A lone tyrosine stood out among the valines and charged side chains of a largely helical patch on methylglyoxal synthase from a Marinimicrobia bacterium. This patch was the target for a nanobody.

Target sequence: MNNKKSLALVAHNNKKIDMVQFCVEHYKKLKNYELFATDGTADAIRKVCPTLKINRIGHGPDGGDVHISYNILEDKFDALLFFIDTQTAHGHEHDIQTLIRTCATKNIPFALNTSTARIVIDGLKQALPK

Starting nanobody: QVQLVESGGGLVQPGRSLRLSCAASGYVPSHAPRAWYRQAPGKQRELVASIDLDDKTKYADSVKGRFTISRDNGKNTVYLQMNSLKPEDTAVYYCNVYGGIYWGQGTQVTVSS

In silico complex, binder last:
């Protein structure tokens, strides 16, 4: 049946360009994954990479991080790519810590930047059922 | 960092052809989306042609059938072949990559008798 690994894609606003460039660069590999993204991240990627099928996360009002954590706890994702803004100190630190702790609890690979994200998508092997 | 350099513009008579080139410096995947826009004096910049990750193209209605976008993956270059040029095509032509993340500085095309 479907043996694709699942990736959640999230980027803070000033990292959405980095996420888009990553998706363009690796789009052939990413087509082998089932992709999920928060609304803003999905919109940014689809504008440039319309051929990537991206499922939206967080259908409720603007609360994507809560939906990502919940779906990780429900074993919905095999990895998280979450490009974070480290230079703007706003109310995102608790959400980032929650996602990192959730990934650690569920033993899920995660990447906070493009260098680590490349390692993650190269290292996840397709072909095994969940 | 990516820099884009357009070339091939100039002054031509109506009915003639020009071919614009846009070479990228720095790393850009050969399949990255590319587009040509143009801006005539006193007008807003408008899409002329685009080519996506899968080589599917789009054209403005005003240029459809006359202009062709193409790319050479080995040279990291996108082209705009402009046939049957009209005075209305007079503009500065700009290329971009990644849907407008990077832009060139433009090349002037003037169609005049």
């Amino acid at each position: 049946m479907n043996n694709k690994k699942s990736l959640a894609l999230v980027a803070h606003n000033n990292k959405k360009i980095d996420m888009v460039q990553f998706c363009v660069e690796h789009y052939k590999k990413l087509k082998n994954y089932e992709l999920f993204a928060t609304d803003g991240t999905a919109d940014a990627i689809r504008k440039v990479c319309p051929t990537l099928k991206i499922n939206r996360i967080g259908h409720g009002p603007d609360g994507g991080d809560v939906h990502i954590s919940y779906n990780i706890l429900e074993d919905k994702f095999d990895a998280l790519l979450f490009f974070i803004d480290t230079q703007t100190a706003h109310g995102h630190e608790h959400d980032i810590q929650t996602l990192i702790r959730t990934c650690a609890t569920k033993n899920i690979p995660f990447a906070l930047n493009t260098s680590t994200a490349r390692i993650v998508i190269d290292g996840l092997k397709q072909a095994l059922p969940k | 960092q990516v820099q884009l350099v357009e070339s091939g513009g100039g002054l031509v008579q109506p009915g003639r052809s020009l071919r614009l080139s846009c070479a990228a410096s720095g790393y850009v995947p050969s399949h990255a989306p590319r587009a040509w826009y143009r801006q005539a004096p006193g007008k807003q910049r408008e899409l002329v042609a685009s080519i996506d990750l899968d080589d599917k193209t789009k054209y403005a209605d005003s240029v459809k059938g006359r202009f062709t976008i193409s790319r050479d993956n080995g040279k990291n270059t996108v082209y705009l072949q402009m046939n049957s040029l009209k005075p209305e095509d007079t503009a500065v032509y700009y290329c971009n990559v990644y849907g407008g993340i990077y832009w060139g500085q433009g090349t002037q095309v003037t169609v005049s008798s």

Nothing here was measured: the structures were computed, and each outcome came from comparing predicted interfaces. Numbering runs sequentially along each chain, without an antibody scheme. Substituted residues always belong to the binder, and the residues they contact belong to the target. Each round was judged against the incumbent, the best design up to that point.

The first round tried Pro29→Ala + His31→Phe in CDR1. Pro29 had grazed Val24 and Glu25, while His31 had hydrogen-bonded to the Val24 backbone and rested on the target's Tyr27. Predicted affinity fell, and no reliable pose emerged. Phenylalanine cannot make that hydrogen bond, though either substitution could have been responsible.

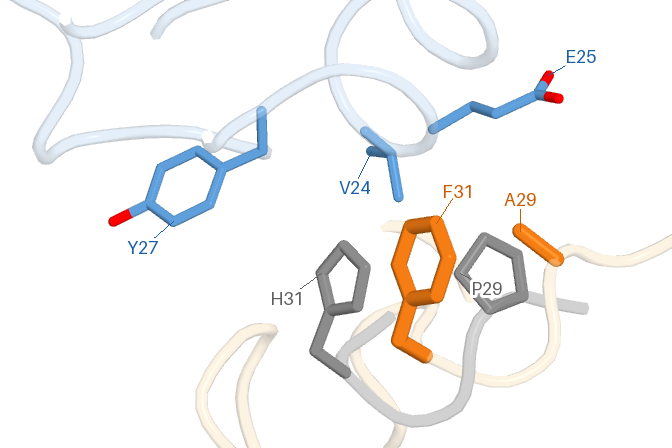
His31→Phe and Pro29→Ala near Val24, Glu25 and Tyr27, with old side chains in gray, new ones in orange and target residues in blue. In every panel, a dashed line is a polar contact in that particular model; the text goes by what most predictions agree on, which may be fewer bonds.

Next came Ala32→Glu + Asp54→Leu + Ile101→Trp. Ala32 had brushed Val24, Asp54 in CDR2 had formed a salt bridge with Lys31, and Ile101 in CDR3 had lain against Ile17 and Val20. Predicted affinity decreased, and the variant could not be placed with confidence. A lost salt bridge, a charge beside valine and an oversized ring were all possible causes.

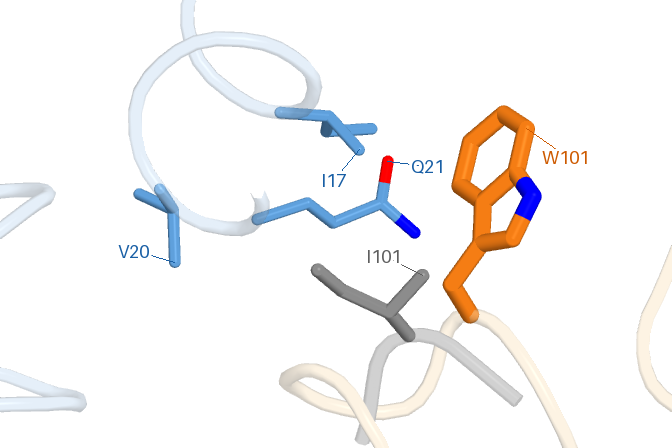
Ile101→Trp, overlaid on the earlier design's pose, with the target's Ile17, Val20 and Gln21.

Round three combined Tyr27→Asn + Pro29→Ser + Leu53→Met. The binder's Tyr27 had leaned on Glu25, Pro29 had made only glancing contact, and Leu53 had sat against the target's Val24, Tyr27 and Cys49. Predicted affinity rose, making this the incumbent. Asn27 hydrogen-bonded to Gln21 through both backbone and side chain, and Ser29 to Glu25. Met53 kept leucine's partners and added a backbone hydrogen bond to the target's Tyr27. Small polar groups plausibly suited the helix's polar side chains, but the credit belonged to the set.

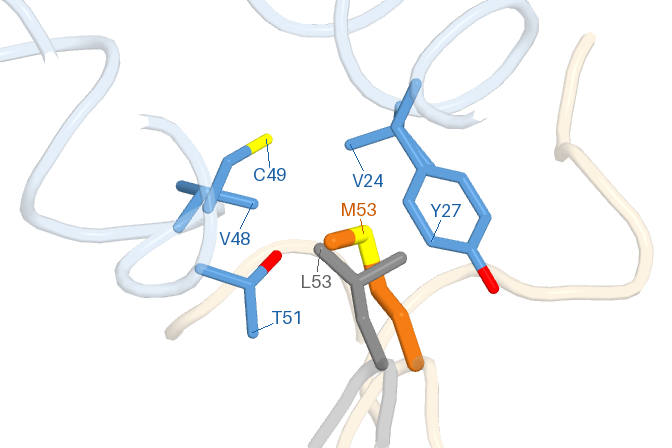
Leu53→Met among the target's Val24, Tyr27, Val48, Cys49 and Thr51.

Met53→Phe then altered the residue nestled against the target's Val24, Tyr27 and Cys49. Predicted affinity fell sharply, with no dependable pose. A spot that had accepted leucine and methionine probably could not fit a rigid ring.

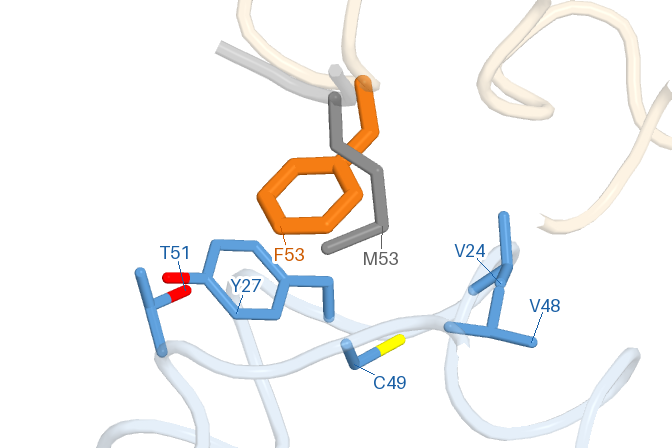
Met53→Phe with the target's Val24, Tyr27, Val48, Cys49 and Thr51.

In round five, Asn27→Arg + Pro33→Ala replaced the hydrogen-bond partner of Gln21 and a proline lying on Val24 and Val48. A large decrease in predicted affinity followed. Neither new residue kept a stable contact, so the loss may have been polar, hydrophobic or both.

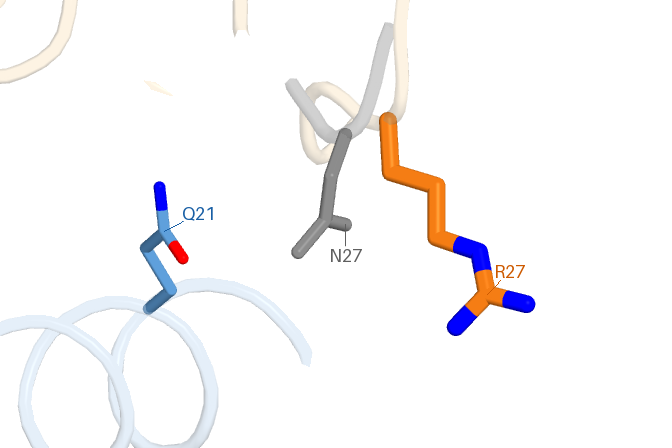
Asn27→Arg beside the target's Gln21.

Round six paired Asn27→Tyr + Ile101→Glu, at residues that had engaged Gln21 and Ile17, respectively. Predicted affinity decreased. The restored tyrosine hydrogen-bonded to Glu25 instead of Gln21, Glu101 still lay on Ile17, and Asp54 gained contact with the target's Tyr27. Giving up the Gln21 bonds or setting a charge against isoleucine could each have been costly.

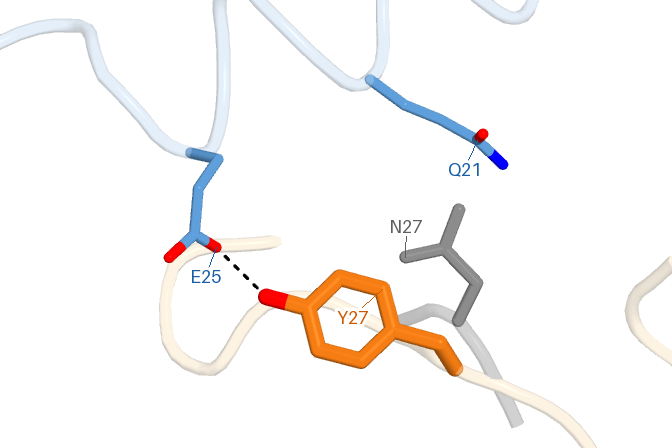
Asn27→Tyr with the target's Gln21 and Glu25.

His31→Tyr was tested alone, at a histidine that now only skimmed the target's Val24 and Tyr27. Predicted affinity was essentially unchanged, and the incumbent stayed. The tyrosine reached Lys28, but that contact was apparently not enough.

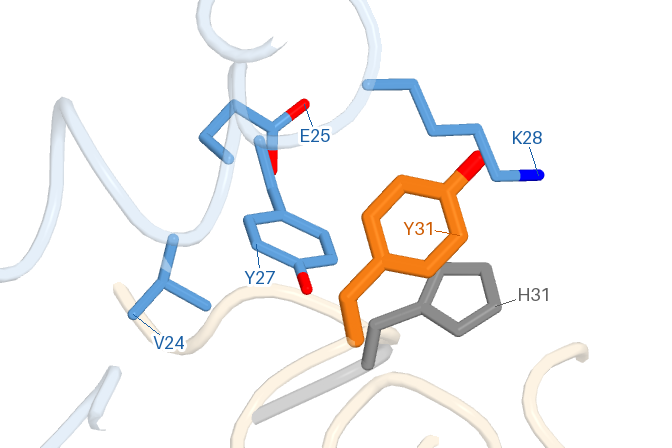
His31→Tyr near the target's Val24, Glu25, Tyr27 and Lys28.

His31→Arg replaced the same loosely engaged histidine. This time predicted affinity fell. Arginine merely brushed Val24, perhaps because a flexible cation settled less readily than a ring near the target's lysines.

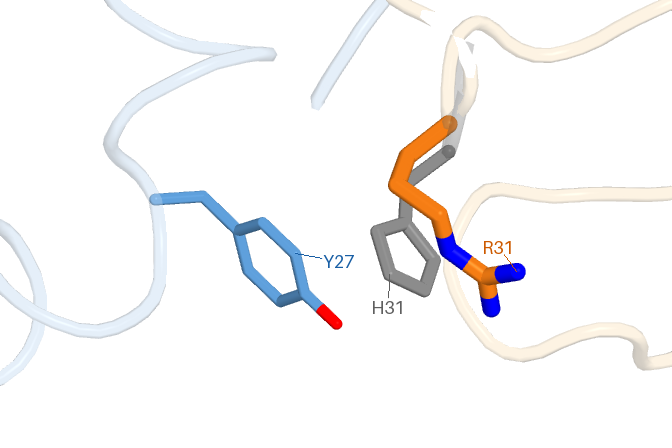
His31→Arg beside the target's Tyr27.

Round nine tried His31→Tyr + Tyr102→Phe. Like His31, Tyr102 in CDR3 had made only faint contacts, in its case with Ile17 and Gln21. Predicted affinity increased, and both substitutions were carried forward. Tyr31 spread over the target's Glu25, Tyr27 and Lys28, and Phe102 settled on Ile17, although Pro33 lost Val24. Since His31→Tyr alone had been neutral, the gain seemed to need Phe102, by itself or together with Tyr31. Dropping the hydroxyl may have made the ring a better partner for isoleucine.

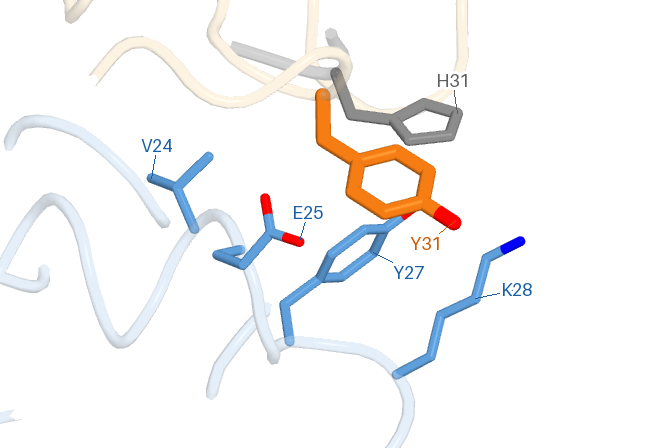
His31→Tyr with the target's Val24, Glu25, Tyr27 and Lys28.

Asn27→Asp swapped the amide bonded to Gln21 for a carboxylate of similar size. Predicted affinity decreased. The backbone hydrogen bond survived and Asp54 gained packing against the target's Tyr27, but the side-chain bond disappeared. The amide probably mattered because it can donate a hydrogen bond, which a carboxylate cannot.

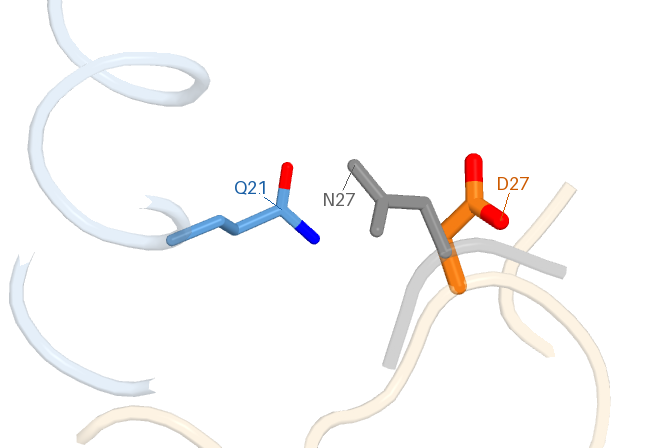
Asn27→Asp beside the target's Gln21.

Round eleven brought Asn27→Asp + Tyr31→Trp + Tyr98→Ile. Asn27 had bonded to Gln21, Tyr31 had covered the target's Glu25, Tyr27 and Lys28, and Tyr98 in CDR3 had spanned Gln21, Val24 and Val48. Predicted affinity fell steeply, leaving no trustworthy pose. Aspartate alone had cost less, so one or both tyrosine replacements probably added to the loss.

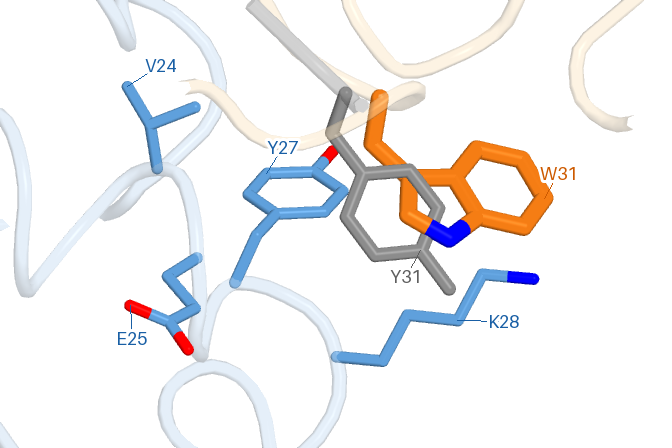
Tyr31→Trp near the target's Val24, Glu25, Tyr27 and Lys28.

Tyr31→Pro + Tyr98→Arg + Gly100→Gln changed the same two broadly engaged tyrosines and a glycine with no lasting contact. The decrease in predicted affinity was large, and the pose was uncertain. Lost aromatic surface or altered loop shapes might have explained it.

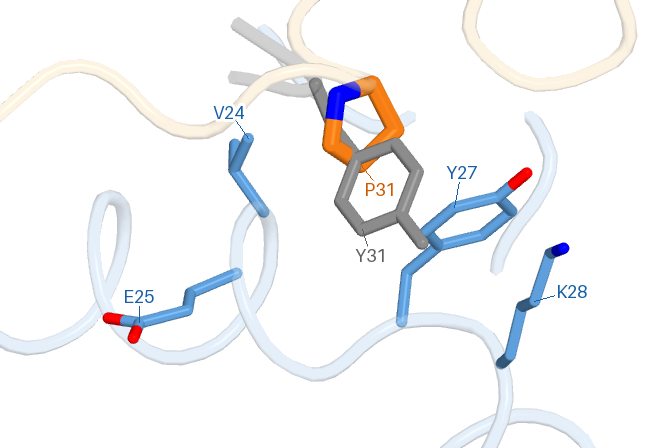
Tyr31→Pro with the target's Val24, Glu25, Tyr27 and Lys28.

Round thirteen made Pro33→Leu + Asp54→Phe. Pro33 had rested on Val48, and Asp54 had hydrogen-bonded to the target's Tyr27. Predicted affinity fell a long way, and no convincing complex formed. The larger side chains may have crowded the interface, and phenylalanine offered no substitute for the polar bond.

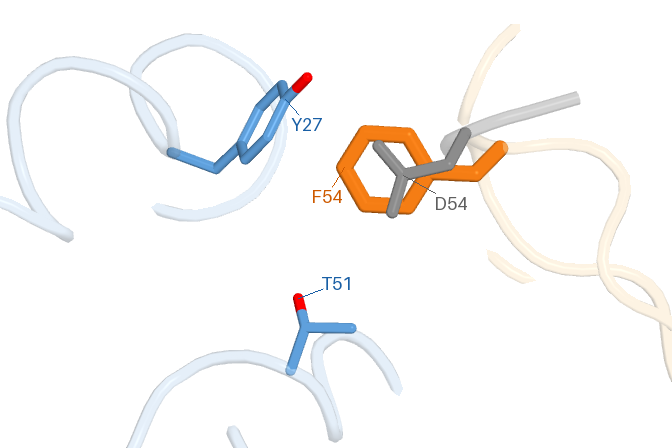
Asp54→Phe near the target's Tyr27 and Thr51.

Asn27→Tyr + Ser29→Ala + Tyr31→Phe followed, all in CDR1. Asn27 had bonded to Gln21 and Ser29 to Glu25, while Tyr31 had lain across the target's Glu25, Tyr27 and Lys28. Predicted affinity decreased greatly, without a credible pose. Removing an amide and two hydroxyls together likely undid the loop's polar fit.

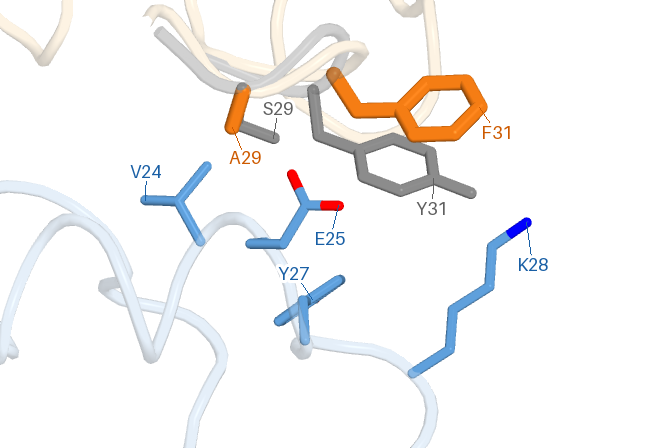
Tyr31→Phe and Ser29→Ala with the target's Val24, Glu25, Tyr27 and Lys28.

In round fifteen, Gly99→Ser added a side chain to a CDR3 position that had made no consistent contact. Predicted affinity rose, and the variant became the incumbent. Ser99 sat against Val48, so it may have filled a small gap, and perhaps also steadied the loop.

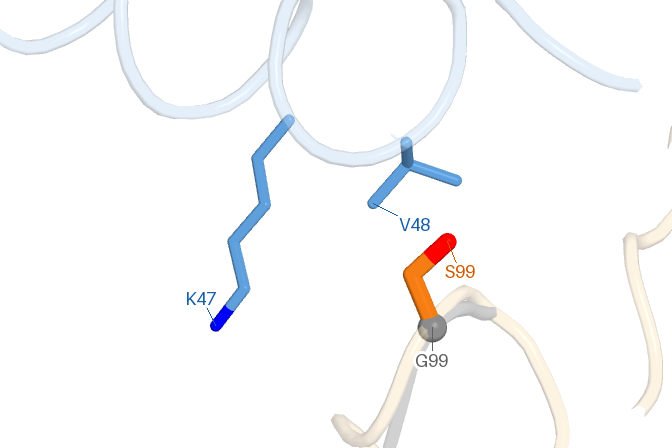
Gly99→Ser beside the target's Lys47 and Val48.

Ser29→Thr added a methyl group to the serine that had packed against and hydrogen-bonded to Glu25. Predicted affinity fell. Threonine only grazed Val24 and Glu25, while Tyr31 gained a hydrogen bond to the Glu25 backbone but lost Lys28. The branch probably kept the hydroxyl from lining up with the glutamate.

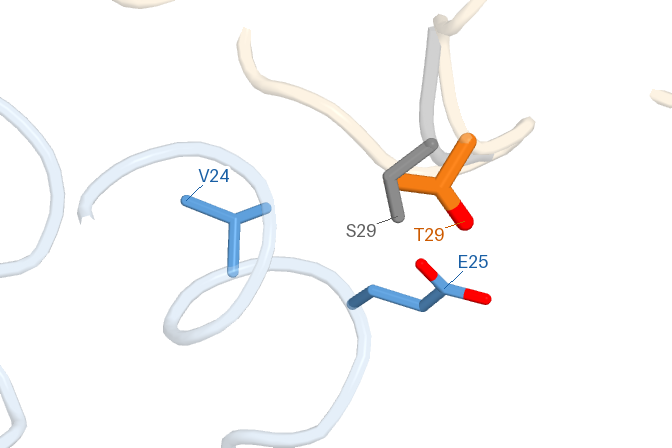
Ser29→Thr near the target's Val24 and Glu25.

Round seventeen tested Tyr31→Glu + Tyr98→Ser. One ring had covered the target's Glu25, Tyr27 and Lys28, the other Gln21, Val24 and Val48. Predicted affinity decreased steeply, and no pose was reliable. Both broad contacts were presumably lost, and Glu31 may also have been repelled by Glu25.

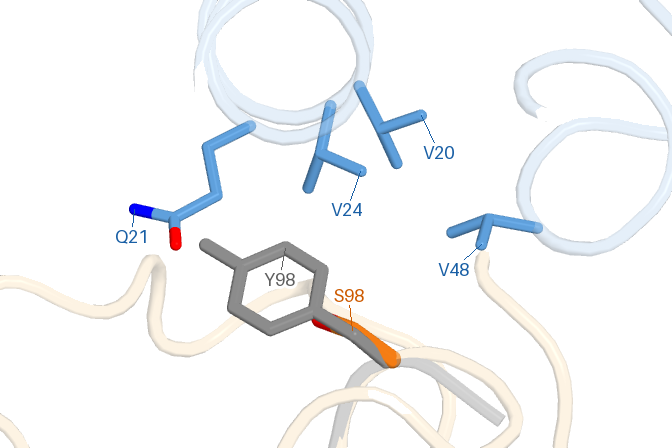
Tyr98→Ser with the target's Val20, Gln21, Val24 and Val48.

The best design overall came from round fifteen and carried Tyr27→Asn + Pro29→Ser + His31→Tyr + Leu53→Met + Gly99→Ser + Tyr102→Phe. Its predicted affinity was far above that of the starting nanobody, although the modelled interface was only moderately confident.

Final nanobody: QVQLVESGGGLVQPGRSLRLSCAASGNVSSYAPRAWYRQAPGKQRELVASIDMDDKTKYADSVKGRFTISRDNGKNTVYLQMNSLKPEDTAVYYCNVYSGIFWGQGTQVTVSS

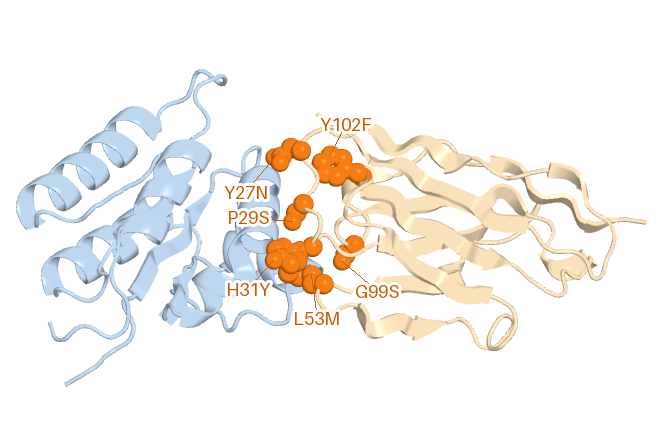
The whole final complex, with the target in pale blue, the binder in pale orange and side chains that differ from the start as orange spheres.

Along the target's polar edge, the predictions favored an amide at binder position 27 for Gln21, an unbranched hydroxyl at 29 for Glu25, and tyrosine at 31 across the target's Glu25, Tyr27 and Lys28. On the hydrophobic surface they favored a flexible methionine at 53 near Val24 and Cys49, a small serine at 99 on Val48, and phenylalanine at 102 beside Ile101 on Ile17. Pro33, Asp54 and Tyr98 also looked worth keeping, though they were only ever changed alongside other residues. The clearest things to avoid were a ring at 53, a carboxylate at 27, branching at 29 and arginine at 31.